Target, an OmpR/PhoB-type domain-containing protein from Coriobacteriia: MRTNRTNIAITPAEAAELSSALFSSGSAAALELAPVFADIASGRLTAIELAVAGSQTSAAAEPIVIDGLAIDLASRTVKVSGAPVSLTPKEFDILAFLASNRGTVFSKEEIYRAVWQDEYLLDDSNIMAFVRKIRKKIEPEPDNPRYLLTVWGVGYKMAE

Starting design, a 64-residue minibinder: SRRERFERHLRQKQDDYREVLRLIEEQEAAGVDSEESENYLALMRERKTAIEVVIAALKKRLAQ

In silico complex, binder last:
């Protein structure tokens, strides 16, 4: 049986209206979703995927591929030019976050909050050290990166 | 707790609001002289209004 997928485009205004309605709900599920639509409204998120628990979604089922870099979110594996690369759990979480939101620039604080579940520790060198370690493992030339890019004065992004 | 999460999210949206205001001001100062810059500014103004709605909703929820 084929699964049906629907892509729905919404404006910032529509996302804000949905978020407002969800924040007004007494439903636990609605209150978990309300901040997600708030992030869409503000531009922190550009896309989401919703699926029935236990079903397979196309975004979760397919690797993220950027030239020779392949990231499989489901199996938590990374390949560079077909060769597997071993990342620590936090290295993978950072890479996966950026790759799932490629083209968007995130500050060190935003990356930390996303990966450490909204807890912020004042240790900005921690993110820089993780980025350096990731680059050593995935970049052909870590000092001249092609995948994990620095946007000076702002933060980091994954190449499109 | 959920209340603490929403308070943090409210602060985040207030930060987002200030950032979008800064981006609008920068683009207006740089000039609106292309379709690209016009579309960007329109999007930022739409986001500004959308964030206002979200902040109001969060404040209302937290007041309960």
């Amino acid at each position: 049986m084929r699964t049906n997928r629907t892509n729905i485009a919404i404006t910032p205004a529509e996302a804000a209206e949905l978020s407002s309605a969800l924040f007004s709900s007494g439903s636990a599920a609605a209150l978990e979703l309300a901040p997600v639509f708030a992030d869409i409204a503000s531009g922190r998120l550009t896309a989401i995927e919703l699926a029935v628990a236990g079903s397979q979604t196309s975004a979760a089922a397919e690797p993220i591929v950027i030239d020779g870099l392949a990231i499989d979110l489901a199996s938590r594996t990374v390949k560079v030019s077909g060769a597997p690369v071993s990342l620590t759990p936090k290295e993978f979480d950072i890479l996966a976050f950026l790759a799932s939101n490629r083209g968007t620039v995130f500050s060190k604080e935003e990356i930390y909050r996303a990966v450490w579940q909204d807890e912020y520790l004042l240790d900005d060198s921690n993110i820089m050290a993780f980025v350096r370690k990731i680059r050593k493992k995935i970049e052909p030339e870590p000092d001249n990166p092609r995948y994990l890019l620095t946007v000076w004065g702002v933060g980091y992004k994954m190449a499109e | 707790s959920r209340r603490e999460r929403f308070e943090r999210h409210l602060r985040q949206k207030q930060d987002d609001y200030r950032e979008v205001l800064r981006l609008i001001e920068e683009q207006e100062a740089a000039g609106v002289d292309s379709e690209e810059s016009e579309n960007y500014l329109a999007l930022m103004r739409e986001r500004k209004t959308a964030i206002e709605v979200v902040i109001a909703a969060l404040k209302k929820r937290l007041a309960q």

The site was largely helical, with a nonpolar stretch (target P12, A16, F23, L31, P35 and A38) beside a polar patch (target D39, S42 and R44). The starting binder covered it with two helices. The first ran from target L31 to R44, and the second from target P12 to F23. All structures and effects described here came from computing and comparing predicted interfaces, not from measurement.

The first step was V53S, at a valine in the binder's second helix that rested on target A16. Predicted binding was much weaker, and the variant could not be placed reliably on the target. Serine is smaller, more polar and less suited to a helix, so it probably made a poor cover for the alanine's methyl group.

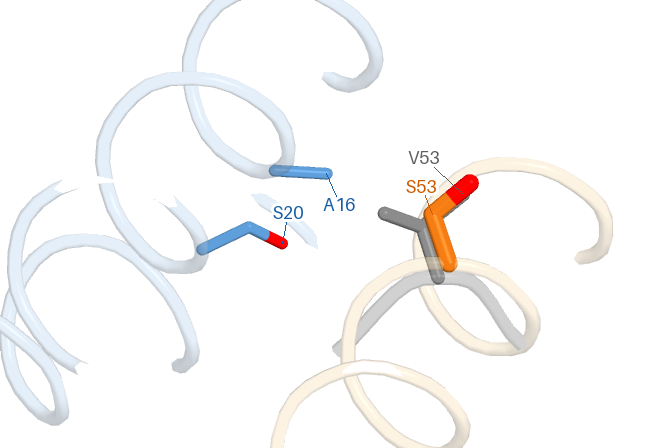
V53S near target A16 and S20, with the old side chain in gray, the new one in orange and target residues in blue. Only one of the repeated predictions is pictured each time, with dashes for its possible hydrogen bonds; the text counts only contacts that most of the models share.

One turn earlier, binder A50 lay against target P12. Changing it, in A50V, made predicted binding far weaker and left the binding position uncertain. The helix probably approached the target too closely here to accommodate a branched side chain.

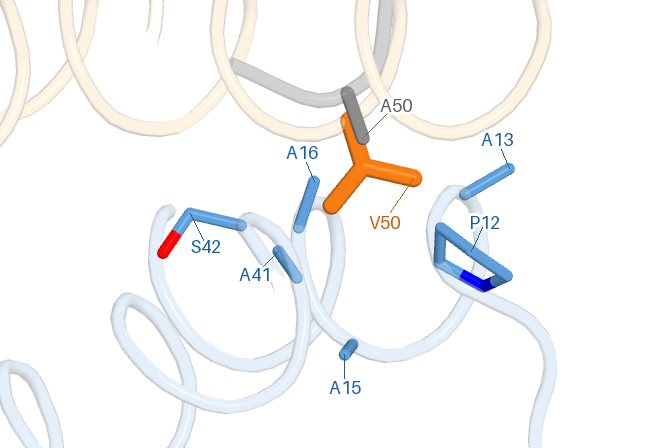
A50V superimposed on the earlier pose, with target P12, A13, A15, A16, A41 and S42.

N39A replaced a second-helix asparagine that had no consistent contact with the target. Predicted binding was stronger, and the variant became the best design so far. The alanine made no lasting contact either, but binder E19 now met target R113 and binder L23 met target E110. Binder E26 came near the like-charged target E109, and binder Q12 lost its hydrogen bond to target R44. The benefit was presumably indirect, perhaps because alanine favors a helix more than asparagine does.

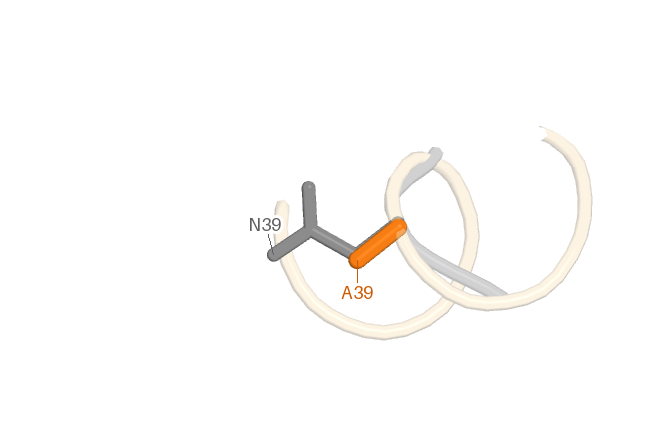
N39A, with the old binder overlaid on the variant's pose and no target residue near enough to show.

The next step combined L23D, E46N and L58F, at binder residues that touched target E110, P12 and F23, respectively. The result was much weaker predicted binding, with no dependable model of the complex. Aspartate could have been repelled by target E110, asparagine could have loosened the helix, and phenylalanine could have crowded target F23. Their effects could not be separated.

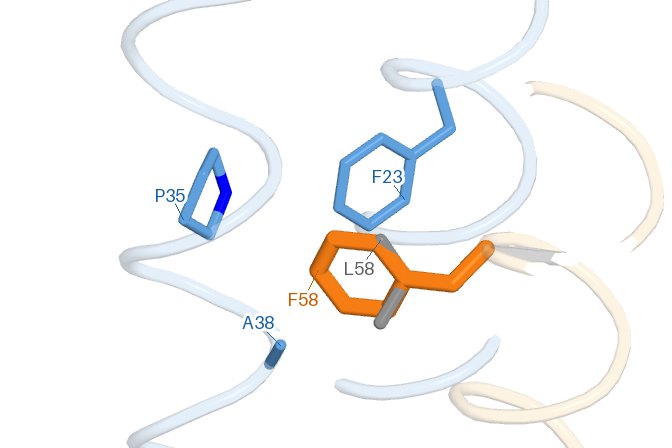
L58F superimposed on the earlier pose, with target F23, P35 and A38.

D16Y, L43A and I51Q were also tested together. Binder D16, in the first helix, hydrogen-bonded to target S42 and formed salt bridges with target R44 and R113. In the second helix, L43 grazed target P12 and T104, and I51 leaned on target S42. Predicted binding was far weaker, and no convincing pose emerged. Losing the aspartate's charge pairing was a plausible cause, though reduced nonpolar packing at the other positions may also have mattered.

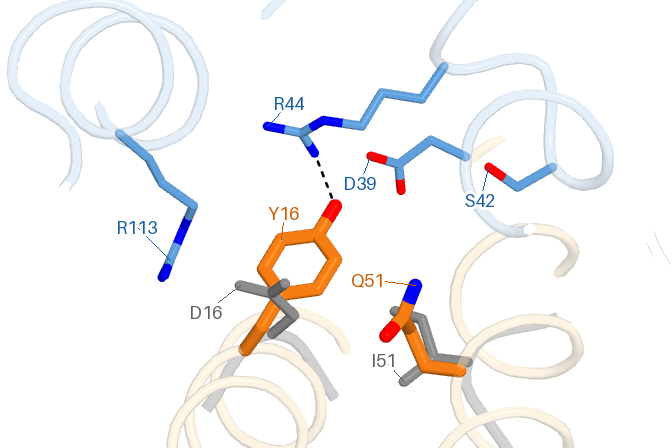
D16Y and I51Q, with target D39, S42, R44 and R113.

L58M changed only the leucine that sat against target F23, near the end of the binder's second helix. Although the change was conservative, predicted binding was much weaker and the placement unreliable. Methionine is also nonpolar, so the aromatic ring seemed to call for leucine's compact, branched shape in particular.

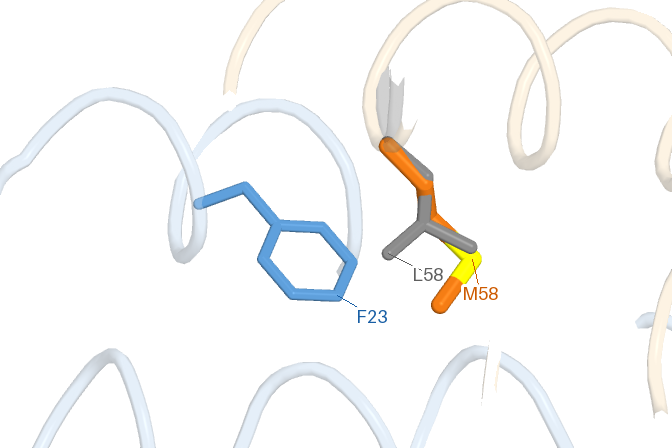
L58M beside target F23.

At the start of the binder's first helix, R2 contacted target L31. With R2L, predicted binding was essentially unchanged, and the change was not kept. The leucine only brushed target L31, suggesting that this peripheral contact contributed little.

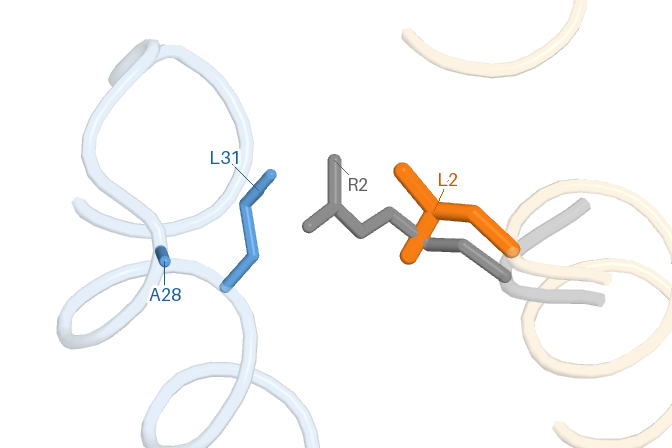
R2L with target A28 and L31.

E19D shortened a first-helix glutamate that touched target R113 and the similarly charged target E109. Predicted binding stayed about the same, so glutamate was retained. The aspartate formed a salt bridge with target R113, and binder E26 was no longer close to target E109. However, position 19 still held a negative charge near that glutamate, which may have limited any gain.

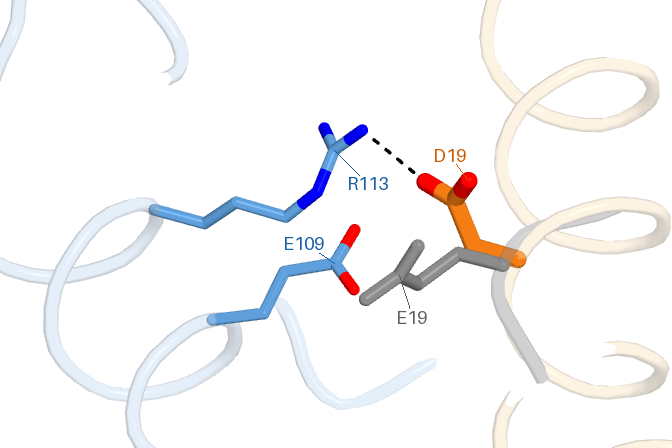
E19D with target E109 and R113.

Binder R47, in the second helix, lay against target P12 and G43 and formed a salt bridge with target E110. R47M gave weaker predicted binding and was discarded. Methionine touched target P12 and S42 but could not pair with E110, and binder E19 and L23 lost their packing on target R113 and E110. New contacts from binder F6 to target P35 and from binder Q12 to target R44 did not compensate. The arginine's charge probably helped hold this side of the interface together.

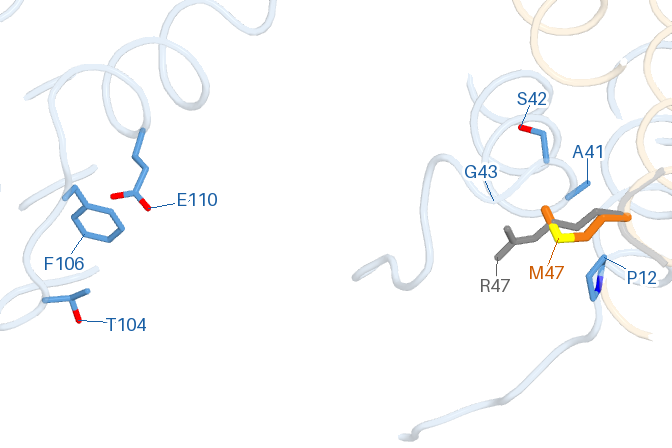
R47M with target P12, A41, S42, G43, T104, F106 and E110.

The following step combined R2L with Q27L and M44Q. Binder R2 contacted target L31, while Q27 only skimmed target G153 and V154, and M44 skimmed target E110. Predicted binding was stronger, and all three changes were carried forward. The new side chains made only glancing contacts with the same partners. Elsewhere, binder E36 gained a salt bridge with target K157, binder Y40 packed against target V105, and binder K13 hydrogen-bonded to target S42, while binder E19 and L23 loosened from target R113 and E110. A small shift toward the target's strands may explain the gain. R2L alone had been neutral, but no single change could be credited.

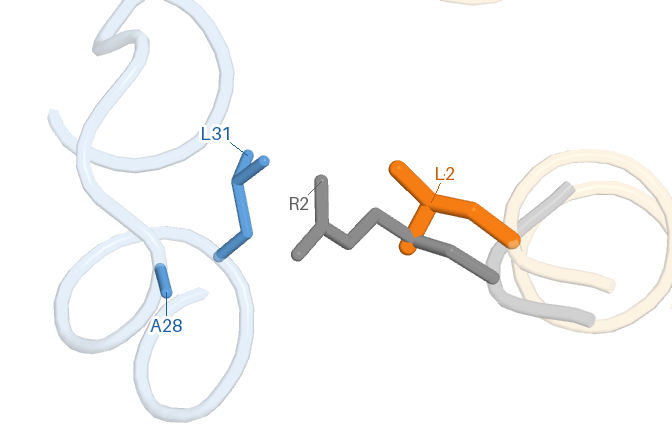
R2L, one of this step's changes, with target A28 and L31.

R18A removed a first-helix arginine that did not consistently reach the target. It left predicted binding about where it was and was not adopted. The alanine also stayed clear of the target. Hydrogen bonds from binder K13 to target S42 and from binder R61 to the backbone of target F23 disappeared, with little apparent net cost.

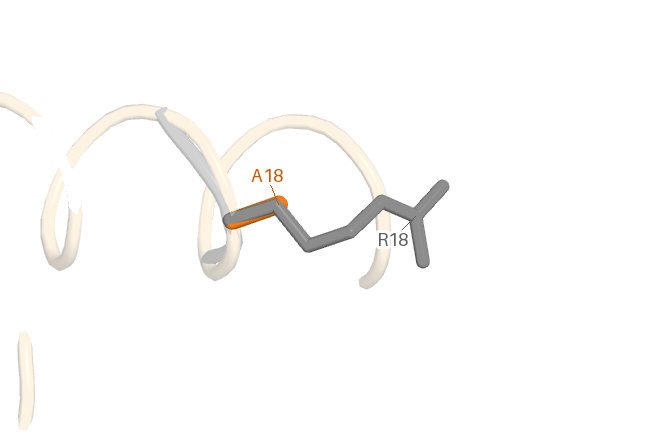
R18A, with no target residue close enough to be drawn.

E46L replaced the second-helix glutamate that rested on target P12. Predicted binding was far weaker than for the best design so far, and the complex could not be modelled with confidence. The earlier packing contact did not explain this, since leucine might be expected to suit a proline. Glutamate's reach and charged tip may have been needed at the start of the target helix, where exposed backbone NH groups can favor an acidic partner.

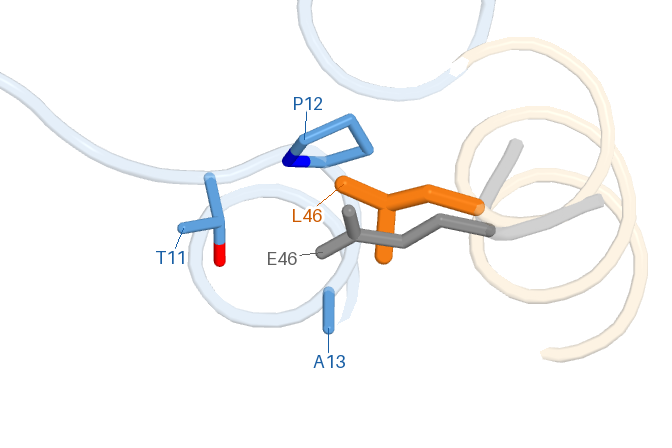
E46L superimposed on the earlier pose, with target T11, P12 and A13.

By this stage binder E19 made only a marginal contact with target E109. E19I led to stronger predicted binding and was kept. The isoleucine touched target E109 and R113 only lightly, but binder L23 regained target E110 and binder R47 packed against target G43. Binder K13 lost its hydrogen bond to target S42, binder Y40 lost its packing on target E110, and binder D16 came near the like-charged target D39. Removing a negative charge beside target E109 was a likely benefit, consistent with the lack of effect when aspartate preserved that charge.

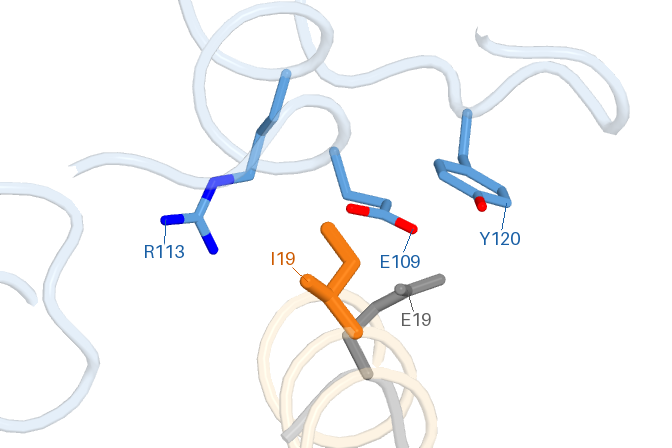
E19I with target E109, R113 and Y120.

L43F enlarged a second-helix leucine that now packed against target P12. Predicted binding was weaker, so leucine stayed. The phenylalanine still reached the proline, but binder R47 lost its packing on target P12 and G43 and hydrogen-bonded to the backbone of target A41. Binder Y40 and Q44 gained contacts with target E110. The ring may have displaced the arginine from a more favorable position.

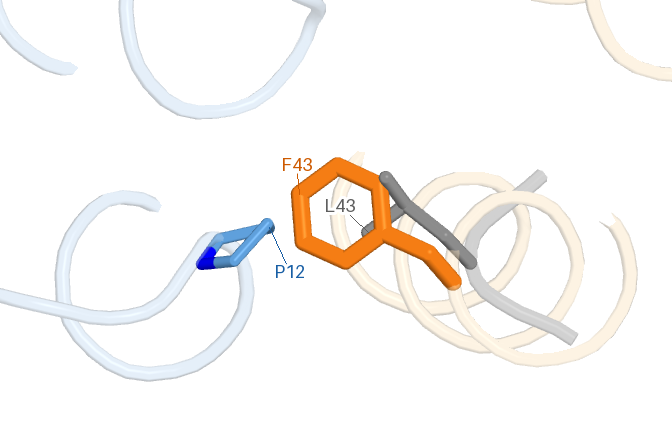
L43F beside target P12.

D16L changed the binder aspartate that bonded to target S42, R44 and R113 while lying close to the acidic target D39. Predicted binding became much weaker, and no trustworthy pose was found. Leucine could supply neither the hydrogen bond nor the salt bridges, which probably outweighed any relief of repulsion from target D39. This agreed with the earlier variant containing D16Y, and here the position was tested alone.

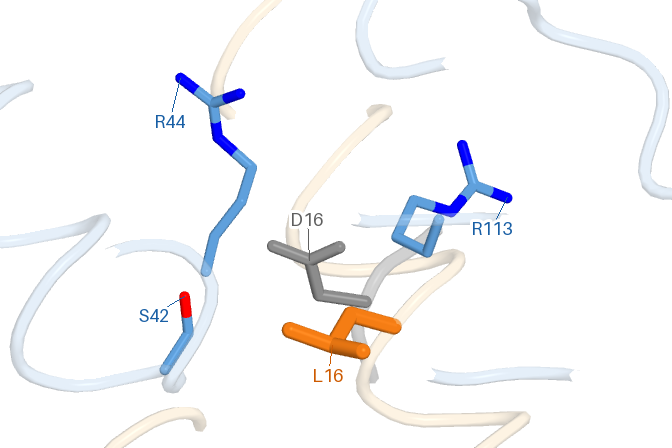
D16L with target S42, R44 and R113.

Binder V54, in the second helix, sat against target A16 and A38. For V54R, predicted binding was far weaker and the binder's placement was in doubt. A long, charged side chain probably found neither room nor a charge partner between these small nonpolar residues.

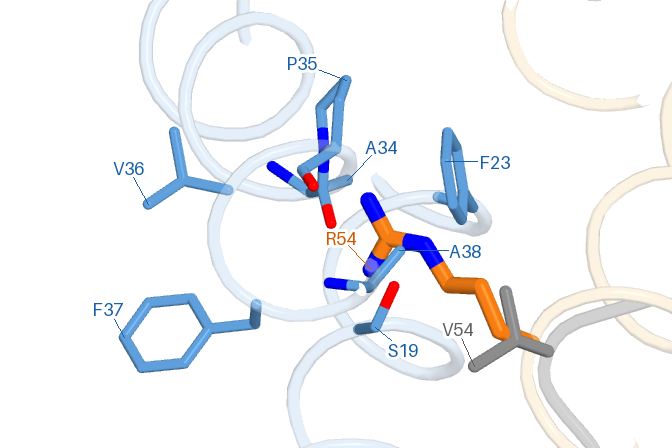
V54R superimposed on the earlier pose, with target S19, F23, A34, P35, V36, F37 and A38.

K13L replaced a first-helix lysine that touched target A38, D39 and S42, forming a salt bridge with D39 but also lying near the positive target R44. The variant showed stronger predicted binding and became the best design so far. Leucine kept only the contact with target A38. Binder H9 now hydrogen-bonded to target D39 and the backbone of target P35, and binder Y40 regained target E110, although binder D16 packed less against target R44. Leucine probably suited the alanine and removed repulsion from target R44, while the histidine took over as the partner of target D39.

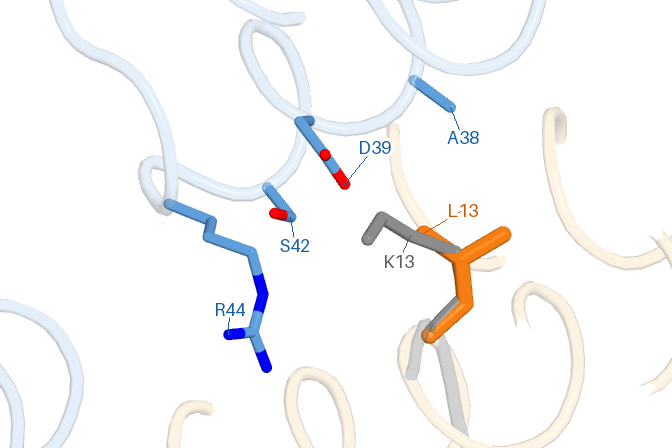
K13L with target A38, D39, S42 and R44.

The best design overall carried R2L, K13L, E19I, Q27L, N39A and M44Q. Its interface was modelled with confidence, and its predicted binding was much stronger than that of the starting design.

Final design: SLRERFERHLRQLQDDYRIVLRLIEELEAAGVDSEESEAYLALQRERKTAIEVVIAALKKRLAQ

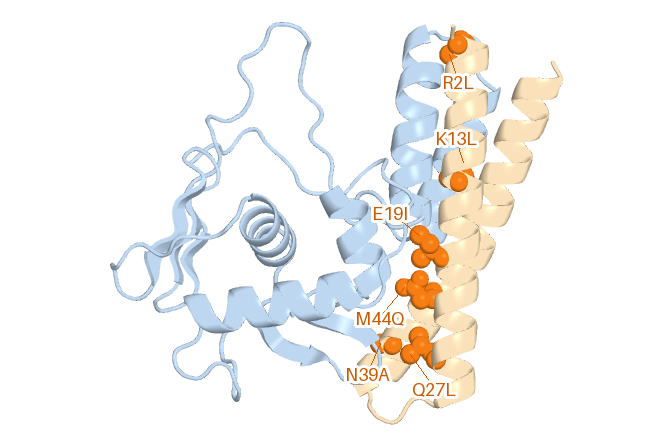
The final complex, with the target in pale blue, the binder in pale orange and side chains that differ from the start as orange spheres.

For this target, the predictions favored a closely fitted nonpolar face on the binder's second helix: alanine at 50 against target P12, valines at 53 and 54 over target A16 and A38, and leucine at 58 against target F23. Around target P12, they also preferred leucine to phenylalanine at binder position 43, and glutamate at 46, which in the final model hydrogen-bonded to the backbone of target A13. The main charged anchors appeared to be binder D16, facing target S42, R44 and R113, and binder R47, facing target E110. Binder F6 and R61 covered target F23 and L31, and binder E36 and Y40 extended the interface to target K157 and V105, though these binder positions were never varied.

The predicted gains came from nonpolar side chains at binder positions 13 and 19, where the original charges lay near like charges on the target, from alanine at the noncontacting position 39, and from the combined changes at 2, 27 and 44. The predictions argued against adding bulk or polarity to the nonpolar face, replacing L58 even with methionine, or putting nonpolar residues in place of binder D16, E46 or R47.